Target: Transcription regulator PadR N-terminal domain-containing protein

Target sequence: MNGKISSDLLRGHTDTIVLKILMDGDSYGYEIYKKIIEKSEGVYELKEATLYSSFRRLEKDGNIISYWGDETLGGRRKYYKITPLGEDVYNLNKHDWEFAKKIIDKLL

Starting nanobody: EVQLVESGGGVVQPGGSLRLSCVASRIITLSEYIAWYRQTPGNQRDWLATIARGGNATYADSVKGRFTVSRDNAKNTVYLQMNSLRPEDTALYYCRDLLKNYWGQGTLVTVSS

Backbone model:
């Protein structure tokens, strides 16, 4: 792998990244997609399908809710909002990541 | 000391086009991810586009559809084709090797009527 981030390395972090973005305000799918791409400077190779699977999982688990916005050019947009449970999940996942990173750094 | 060299900047009218080049200036090989940025005075550098060695490119929304990044690995060169230029595209344009954290010196693009 020529410096590419493997999909296996990225798997399992998409949900936490989505939660982080939604802590900054309600947003819709394509906007969230754009924010991830721009914040990672294009290195985080995220497929839209992967992102929308994350939305479904987060909503099923009660970490986010969705609602329809007003009609605009191009139709209605589905907005997502983080729940208090979702905020707790984000904080736990972030803490666990920071701990895991410290341990892995010792082993590498 | 300069590892990357941008060129192709200049003055162009709105609606015009320019093609920028980014080439490794010594015996270095461009790494997996090469990105383009731009900067206006008093502001931070804005990410524009990234291209992987395999040719897959990703763009910031502000330039998507107008700018195209491409890569010639045999020439150790990355290009930025800028079309439909607007006055707000006026900036100093930089390339960067993301893995090695090498920057070029920048090439100035001025879009004025």
């Amino acid at each position: 792998m020529n410096g590419k981030i493997s999909s296996d390395l990225l798997r399992g972090h998409t949900d936490t990244i989505v939660l982080k973005i939604l802590m900054d305000g309600d947003s819709y799918g394509y906007e969230i997609y754009k924010k991830i791409i721009e914040k990672s400077e294009g290195v985080y190779e995220l497929k839209e399908a992967t992102l929308y699977s994350s939305f479904r999982r987060l909503e099923k688990d009660g970490n986010i809710i969705s609602y329809w916005g007003d009609e605009t050019l191009g139709g209605r947009r589905k907005y997502y909002k983080i729940t208090p449970l979702g905020e707790d999940v984000y904080n736990l996942n972030k803490h666990d990541w920071e701990f895991a990173k410290k341990i892995i750094d010792k082993l590498l | 000391e300069v590892q990357l060299v941008e060129s192709g900047g200049g003055v162009v009218q709105p609606g015009g086009s320019l093609r920028l080049s980014c080439v490794a200036s010594r015996i270095i090989t461009l790494s997996e991810y090469i990105a383009w940025y731009r900067q206006t005075p008093g502001n931070q550098r804005d990410w524009l586009a990234t291209i992987a060695r395999g040719g897959n490119a990703t763009y910031a929304d502000s330039v998507k559809g107008r700018f195209t990044v491409s890569r010639d690995n045999a020439k150790n060169t990355v290009y930025l084709q800028m079309n439909s230029l607007r006055p707000e595209d006026t900036a100093l344009y930089y390339c960067r090797d993301l893995l090695k954290n090498y920057w070029g010196q920048g090439t100035l693009v001025t879009v004025s009527s």

Every structure and every effect on binding described here was computed, not measured in a laboratory.

## Mutant 1: Y33->F, R53->P

The starting nanobody is the first template; residues are numbered sequentially along each chain, not by an antibody scheme. Y33, in the binder's CDR1, packs against K4 and V43 of the target. R53, in CDR2, has no steady contact with the target. The first change removes only a hydroxyl; the second swaps a long, charged chain for a rigid ring.

The mutant is predicted to bind more weakly, so the template stays. The new contacts can't be modelled reliably. Proline may disturb the shape of the CDR2 loop, but with both changes made together, neither can be blamed alone.

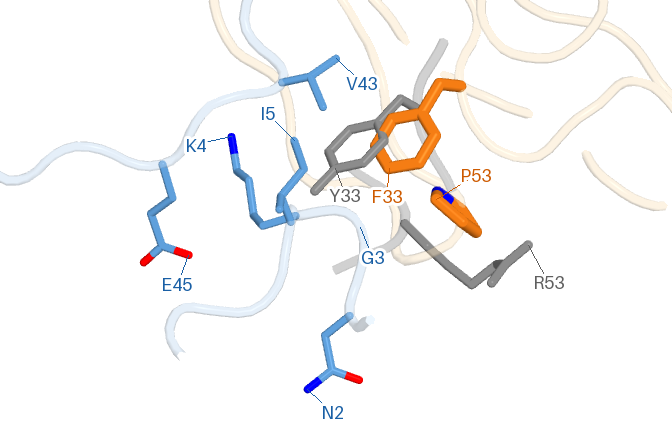
Close-up of Y33->F and R53->P near target residues K4, V43 and E45, with the old side chains gray, the new ones orange and the target blue. Throughout, dashed lines are the polar contacts of just the one model drawn; some don't hold up in repeat predictions, and the text doesn't count them.

## Mutant 2: R53->L, L98->P

R53 again has no steady partner. L98, in the binder's CDR3, only grazes the target's E41 and V43. Here the first position becomes greasy and the second becomes a compact ring.

Predicted binding is about level with the template, which is kept. L53 still finds no steady contact, while P98 settles against target V43 and no longer reaches E41. Binder Y33 gains a hydrogen bond to target E45. The contacts don't show why these shifts add up to no net effect.

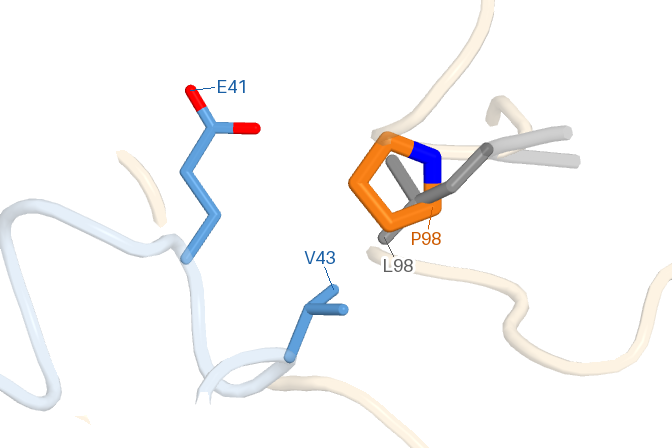
Close-up of L98->P beside target residues E41 and V43.

## Mutant 3: T58->L

T58, in CDR2, packs against G42 of the target. Leucine is larger and fully nonpolar.

In silico, this mutant performs much like the template, and the change is not carried forward. L58 keeps G42 and adds the target's I37, and binder T50 now packs on G42 too. The extra nonpolar contact may simply be too small a gain to register.

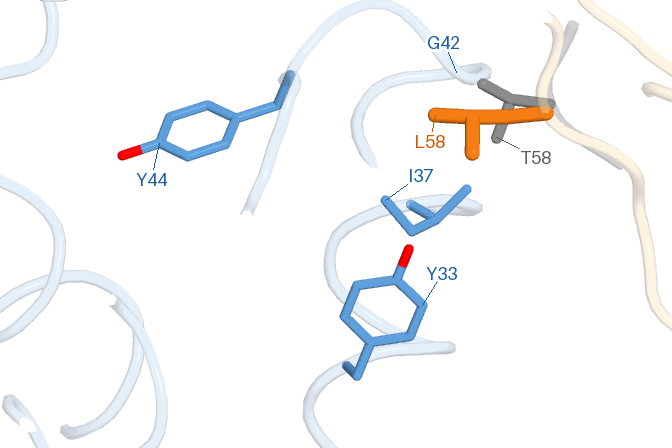
Close-up of T58->L with target residues I37 and G42 among those drawn.

## Mutant 4: R53->F

This change puts a large aromatic ring at position 53 of CDR2, where the template's arginine has no lasting contact.

The predicted binding hardly moves, and the template remains. F53 just reaches target N2, and the backbone of binder E32 forms a hydrogen bond with the backbone of that same N2. A ring that finds so little surface to cover probably has little to contribute.

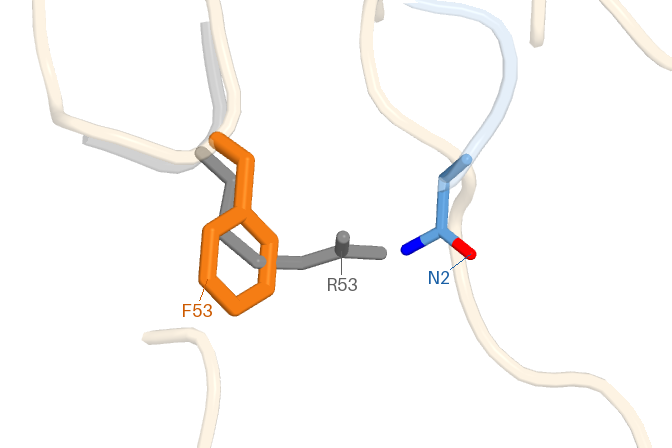
Close-up of R53->F near target residue N2.

## Mutant 5: L99->M

L99, in CDR3, lightly touches the target's N2 and G3. Methionine is also nonpolar, but more flexible.

The mutant is predicted to bind about as tightly as the template, which again stays in place. M99 packs more firmly on G3 but no longer touches N2. Exchanging one nonpolar chain for another of similar size probably alters the chemistry too little to matter.

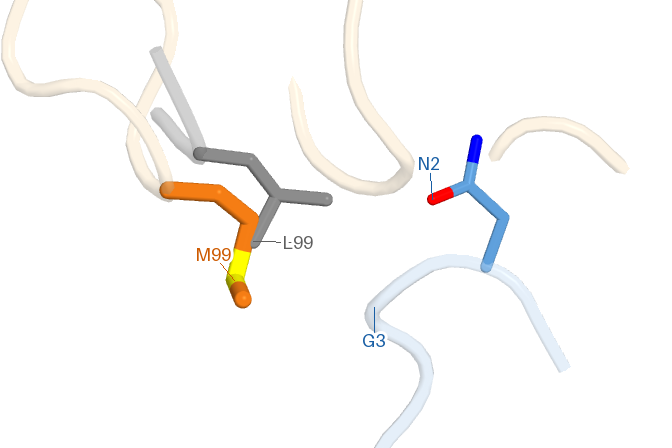
Close-up of L99->M beside target residues N2 and G3.

## Mutant 6: T58->V, N101->D

T58 packs on target G42; N101, in CDR3, has no steady contact. Valine keeps threonine's size and branching but drops its hydroxyl, while aspartate brings a negative charge.

No clear difference in binding is predicted, so neither change is kept. V58 packs on G42 just as threonine did, and D101 remains without a partner. The likely reason is that the interface itself is almost unaltered.

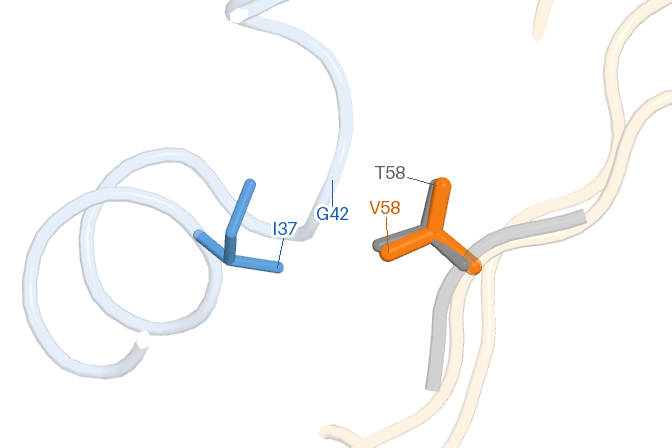
Close-up of T58->V with target residues I37 and G42.

## Mutant 7: T58->Y

The same CDR2 position, which rests on the target's G42, now receives a bulky aromatic ring carrying a hydroxyl.

This change is predicted to impair binding, and the template holds. No trustworthy picture of Y58's contacts emerges. Since leucine and valine were both tolerated here, the size of the ring is the likelier problem.

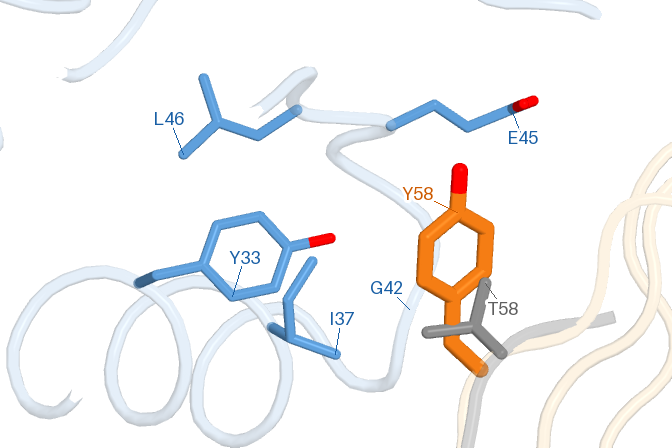
Close-up of T58->Y with target residues I37, G42 and E45 among those drawn.

## Mutant 8: Y33->K

Y33 of CDR1 lies against target K4 and V43. Lysine replaces its aromatic ring with a flexible chain ending in a positive charge.

The mutant underperforms the template in silico and is set aside. The model can't place K33's contacts with confidence. A plausible reason is that the new positive charge sits poorly beside K4, which is also positive, while the packing of the ring is lost.

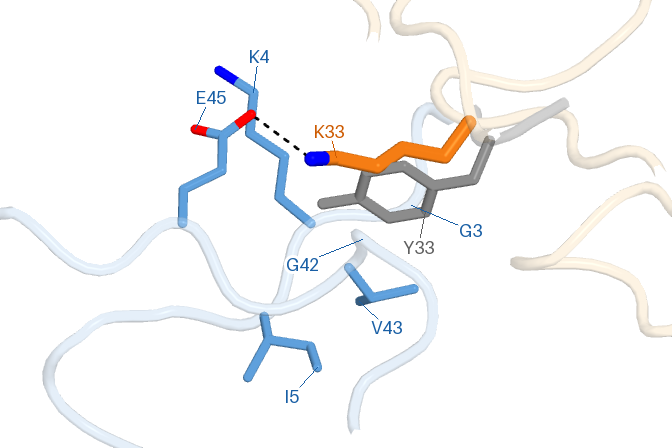
Close-up of Y33->K around target residues K4, V43 and E45.

## Mutant 9: L98->E

L98 of CDR3 has only light contact with the target's E41 and V43. Glutamate adds a negative charge at that spot.

The change is predicted to weaken binding, leaving the template as it was. The new contacts are uncertain, but like charges repel, so an acidic side chain beside target E41 is a reasonable suspect.

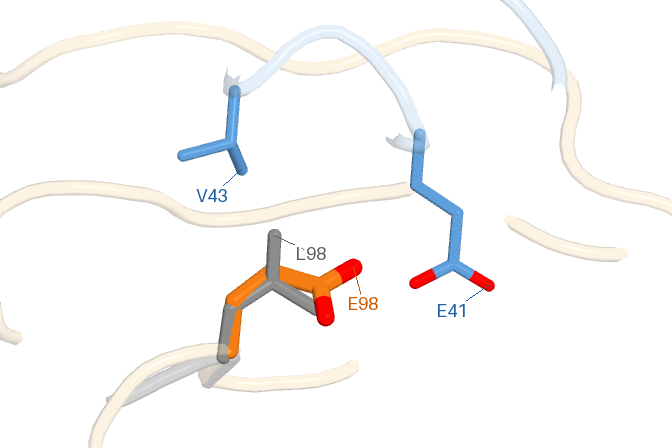
Close-up of L98->E, laid onto the earlier design's pose, with target residues E41 and V43.

## Mutant 10: Y33->Q, T58->F, R96->Y

Three contact residues change at once. Y33 packs on target K4 and V43, T58 packs on G42, and R96, in CDR3, forms a salt bridge with E41.

The mutant is predicted to bind more weakly than the template, which is retained. None of the new contacts is modelled dependably. Tyrosine can't replace arginine's positive charge opposite E41, which may well contribute, but the three changes can't be told apart.

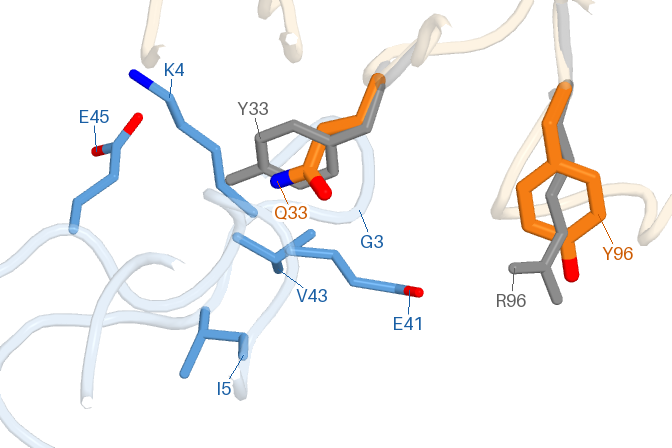
Close-up of Y33->Q and R96->Y, laid onto the earlier design's pose, near target residues K4, E41 and V43.

## Mutant 11: L98->Y

Position 98 returns, this time with an aromatic ring and a hydroxyl in place of the leucine that only brushes target E41 and V43.

This single change is predicted to improve binding, and the mutant becomes the new template. Y98 packs on both E41 and V43 and hydrogen-bonds to E41. Nearby, binder Y33 now packs on and hydrogen-bonds to target E45, although binder E32 comes close to E45, a like charge. The gain probably reflects tyrosine's ability to pack and hydrogen-bond at once.

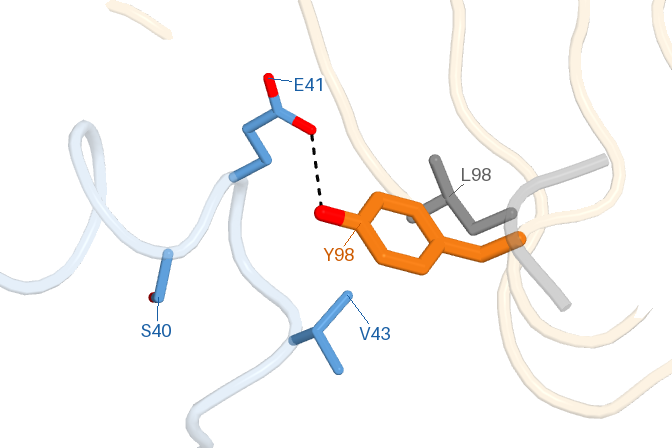
Close-up of L98->Y with target residues S40, E41 and V43.

## Mutant 12: Y33->F, A52->N, T58->V

In the new template, Y33 packs on target G3, K4, V43 and E45 and hydrogen-bonds to E45. A52, in CDR2, barely meets E45, and T58 lightly touches I37 and G42.

Together, the three changes are predicted to strengthen binding, and all are carried forward. F33 still packs on K4, V43 and E45 but gives up its hydrogen bond; N52 makes one to E45 instead. V58 packs on I37 and G42, and binder E32 is no longer crowded against E45. A polar partner for E45 and a nonpolar one for I37 both make sense, though their shares can't be separated.

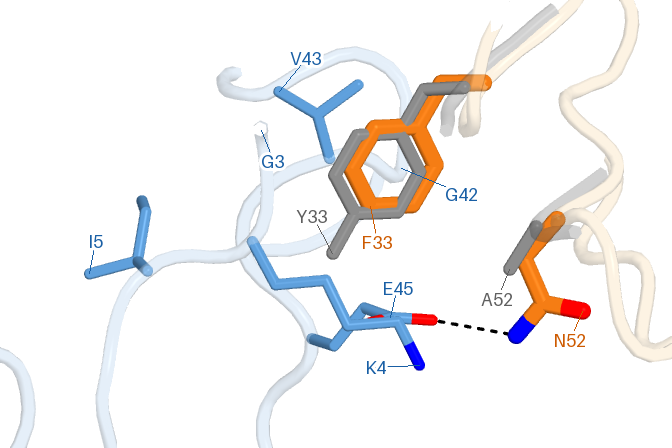
Close-up of Y33->F and A52->N near target residues K4, V43 and E45.

## Mutant 13: E32->Y, L99->Y

E32, in CDR1, packs on target K4 and forms a salt bridge with it. L99, in CDR3, packs on G3. Both become tyrosine, which costs the salt bridge.

The pair outperforms the template in silico and replaces it. Y32 packs on target M1, G3, K4 and E45, hydrogen-bonds to E45, and shares a backbone hydrogen bond with N2. Y99 covers N2 and G3, and binder S31 also packs on N2, while F33 loses K4. Broader aromatic packing probably outweighs the lost charge pair, but the two tyrosines were not tested apart.

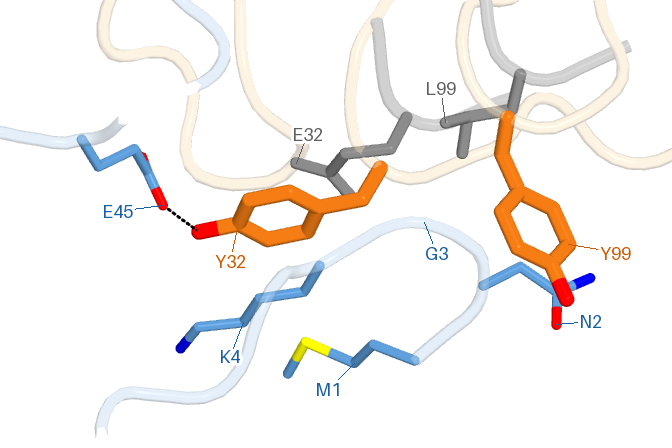
Close-up of E32->Y and L99->Y around target residues M1, N2, G3, K4 and E45.

## Mutant 14: R53->K, Y98->S, Y99->D

In the current template, R53 packs on target M1, Y98 packs on E41 and V43 with a hydrogen bond to E41, and Y99 packs on N2 and G3.

The combination is predicted to diminish binding by a large margin, so the template stands. K53 has no steady contact, S98 barely meets V43, and D99 still packs on N2 and G3. The small serine can't offer tyrosine's packing, a likely part of the loss, though no change is isolated.

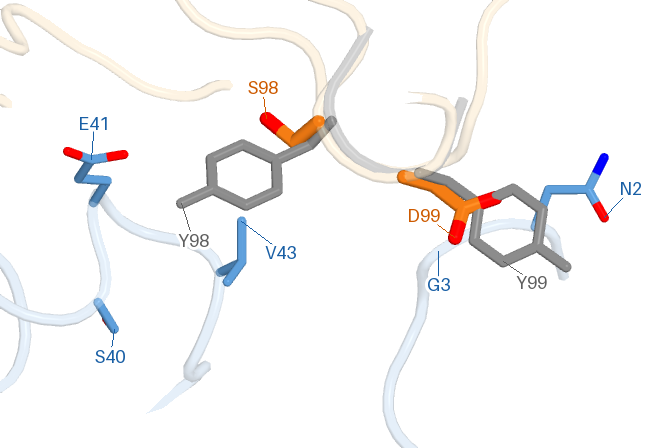
Close-up of Y98->S and Y99->D with target residues N2, G3, E41 and V43.

## Mutant 15: Y32->E, F33->Y

Both CDR1 positions return to their starting residues. Y32 touches target M1, G3, K4 and E45, with hydrogen bonds to N2 (through the backbone) and E45; F33 packs on G3, V43 and E45.

The mutant is predicted to bind more weakly, and neither change is kept. E32 retains the backbone bond to N2 and its packing on G3 and K4, but loses M1 and lies near E45. Y33 gains a hydrogen bond to E45. Repulsion between E32 and E45 may outweigh that gain.

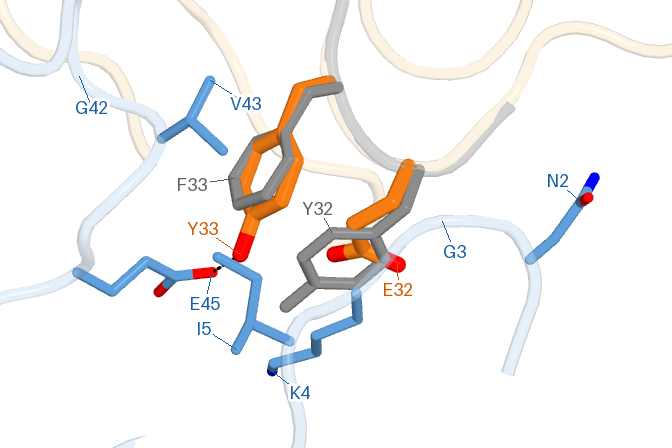
Close-up of Y32->E and F33->Y near target residues G3, K4, V43 and E45.

## Mutant 16: N56->K

N56, in CDR2, has no steady contact with the target. Lysine makes it longer and positively charged.

Predicted binding stays about the same, and the template is unchanged. K56 finds no steady partner either, which probably explains the flat result.

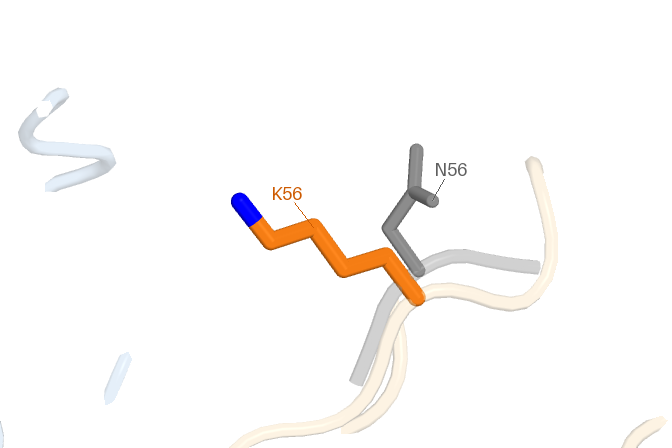
Close-up of N56->K, with no target residue close enough to be drawn.

## The final design

The last template, mutant 13, is the overall best. It carries E32->Y, Y33->F, A52->N, T58->V, L98->Y and L99->Y, and is predicted to bind far more tightly than the starting nanobody, with moderate confidence in its modelled interface.

Final design: EVQLVESGGGVVQPGGSLRLSCVASRIITLSYFIAWYRQTPGNQRDWLATINRGGNAVYADSVKGRFTVSRDNAKNTVYLQMNSLRPEDTALYYCRDYYKNYWGQGTLVTVSS

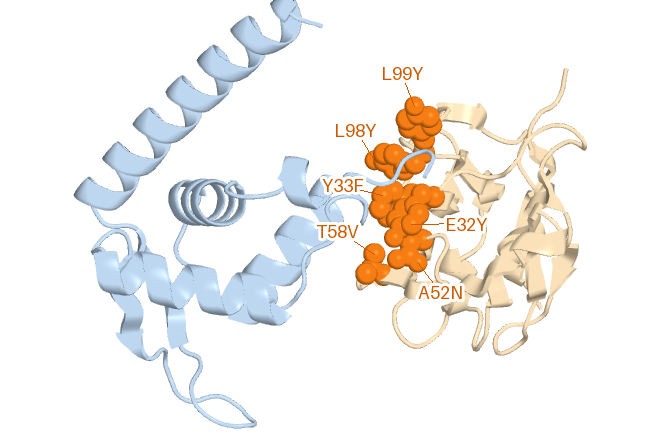
The whole final complex, with the target pale blue, the binder pale orange and the side chains that differ from the start shown as orange spheres.

## What this target wants from a binder

The predictions favor aromatic side chains over the target's first residues and the E41–E45 loop. Position 98 gives the clearest lesson: tyrosine alone improves on leucine, while glutamate alone impairs binding. Tyrosines at 32 and 99 look favorable against M1 to K4, but they arrived together. At 33, tyrosine and phenylalanine both appear in improved designs, whereas lysine does not suit.

Position 58 favors a modest nonpolar side chain near I37 and G42: leucine and valine are tolerated, but tyrosine is too much. At 52, asparagine offers E45 a hydrogen bond, though its own benefit is unproven.

The target's charges call for matching partners. R96 pairs with E41, and D61 with K34; keeping both is sensible, although R96 was replaced only alongside other changes and D61 never was. Y37, W47 and T50 also hydrogen-bond to E41 and were left untouched.

What to avoid is added negative charge beside E41 or E45, positive charge at 33 beside K4, and large rings at 58. Proline at 53 is suspect but not isolated. Changes at positions without steady contacts, such as 56, are expected to matter little.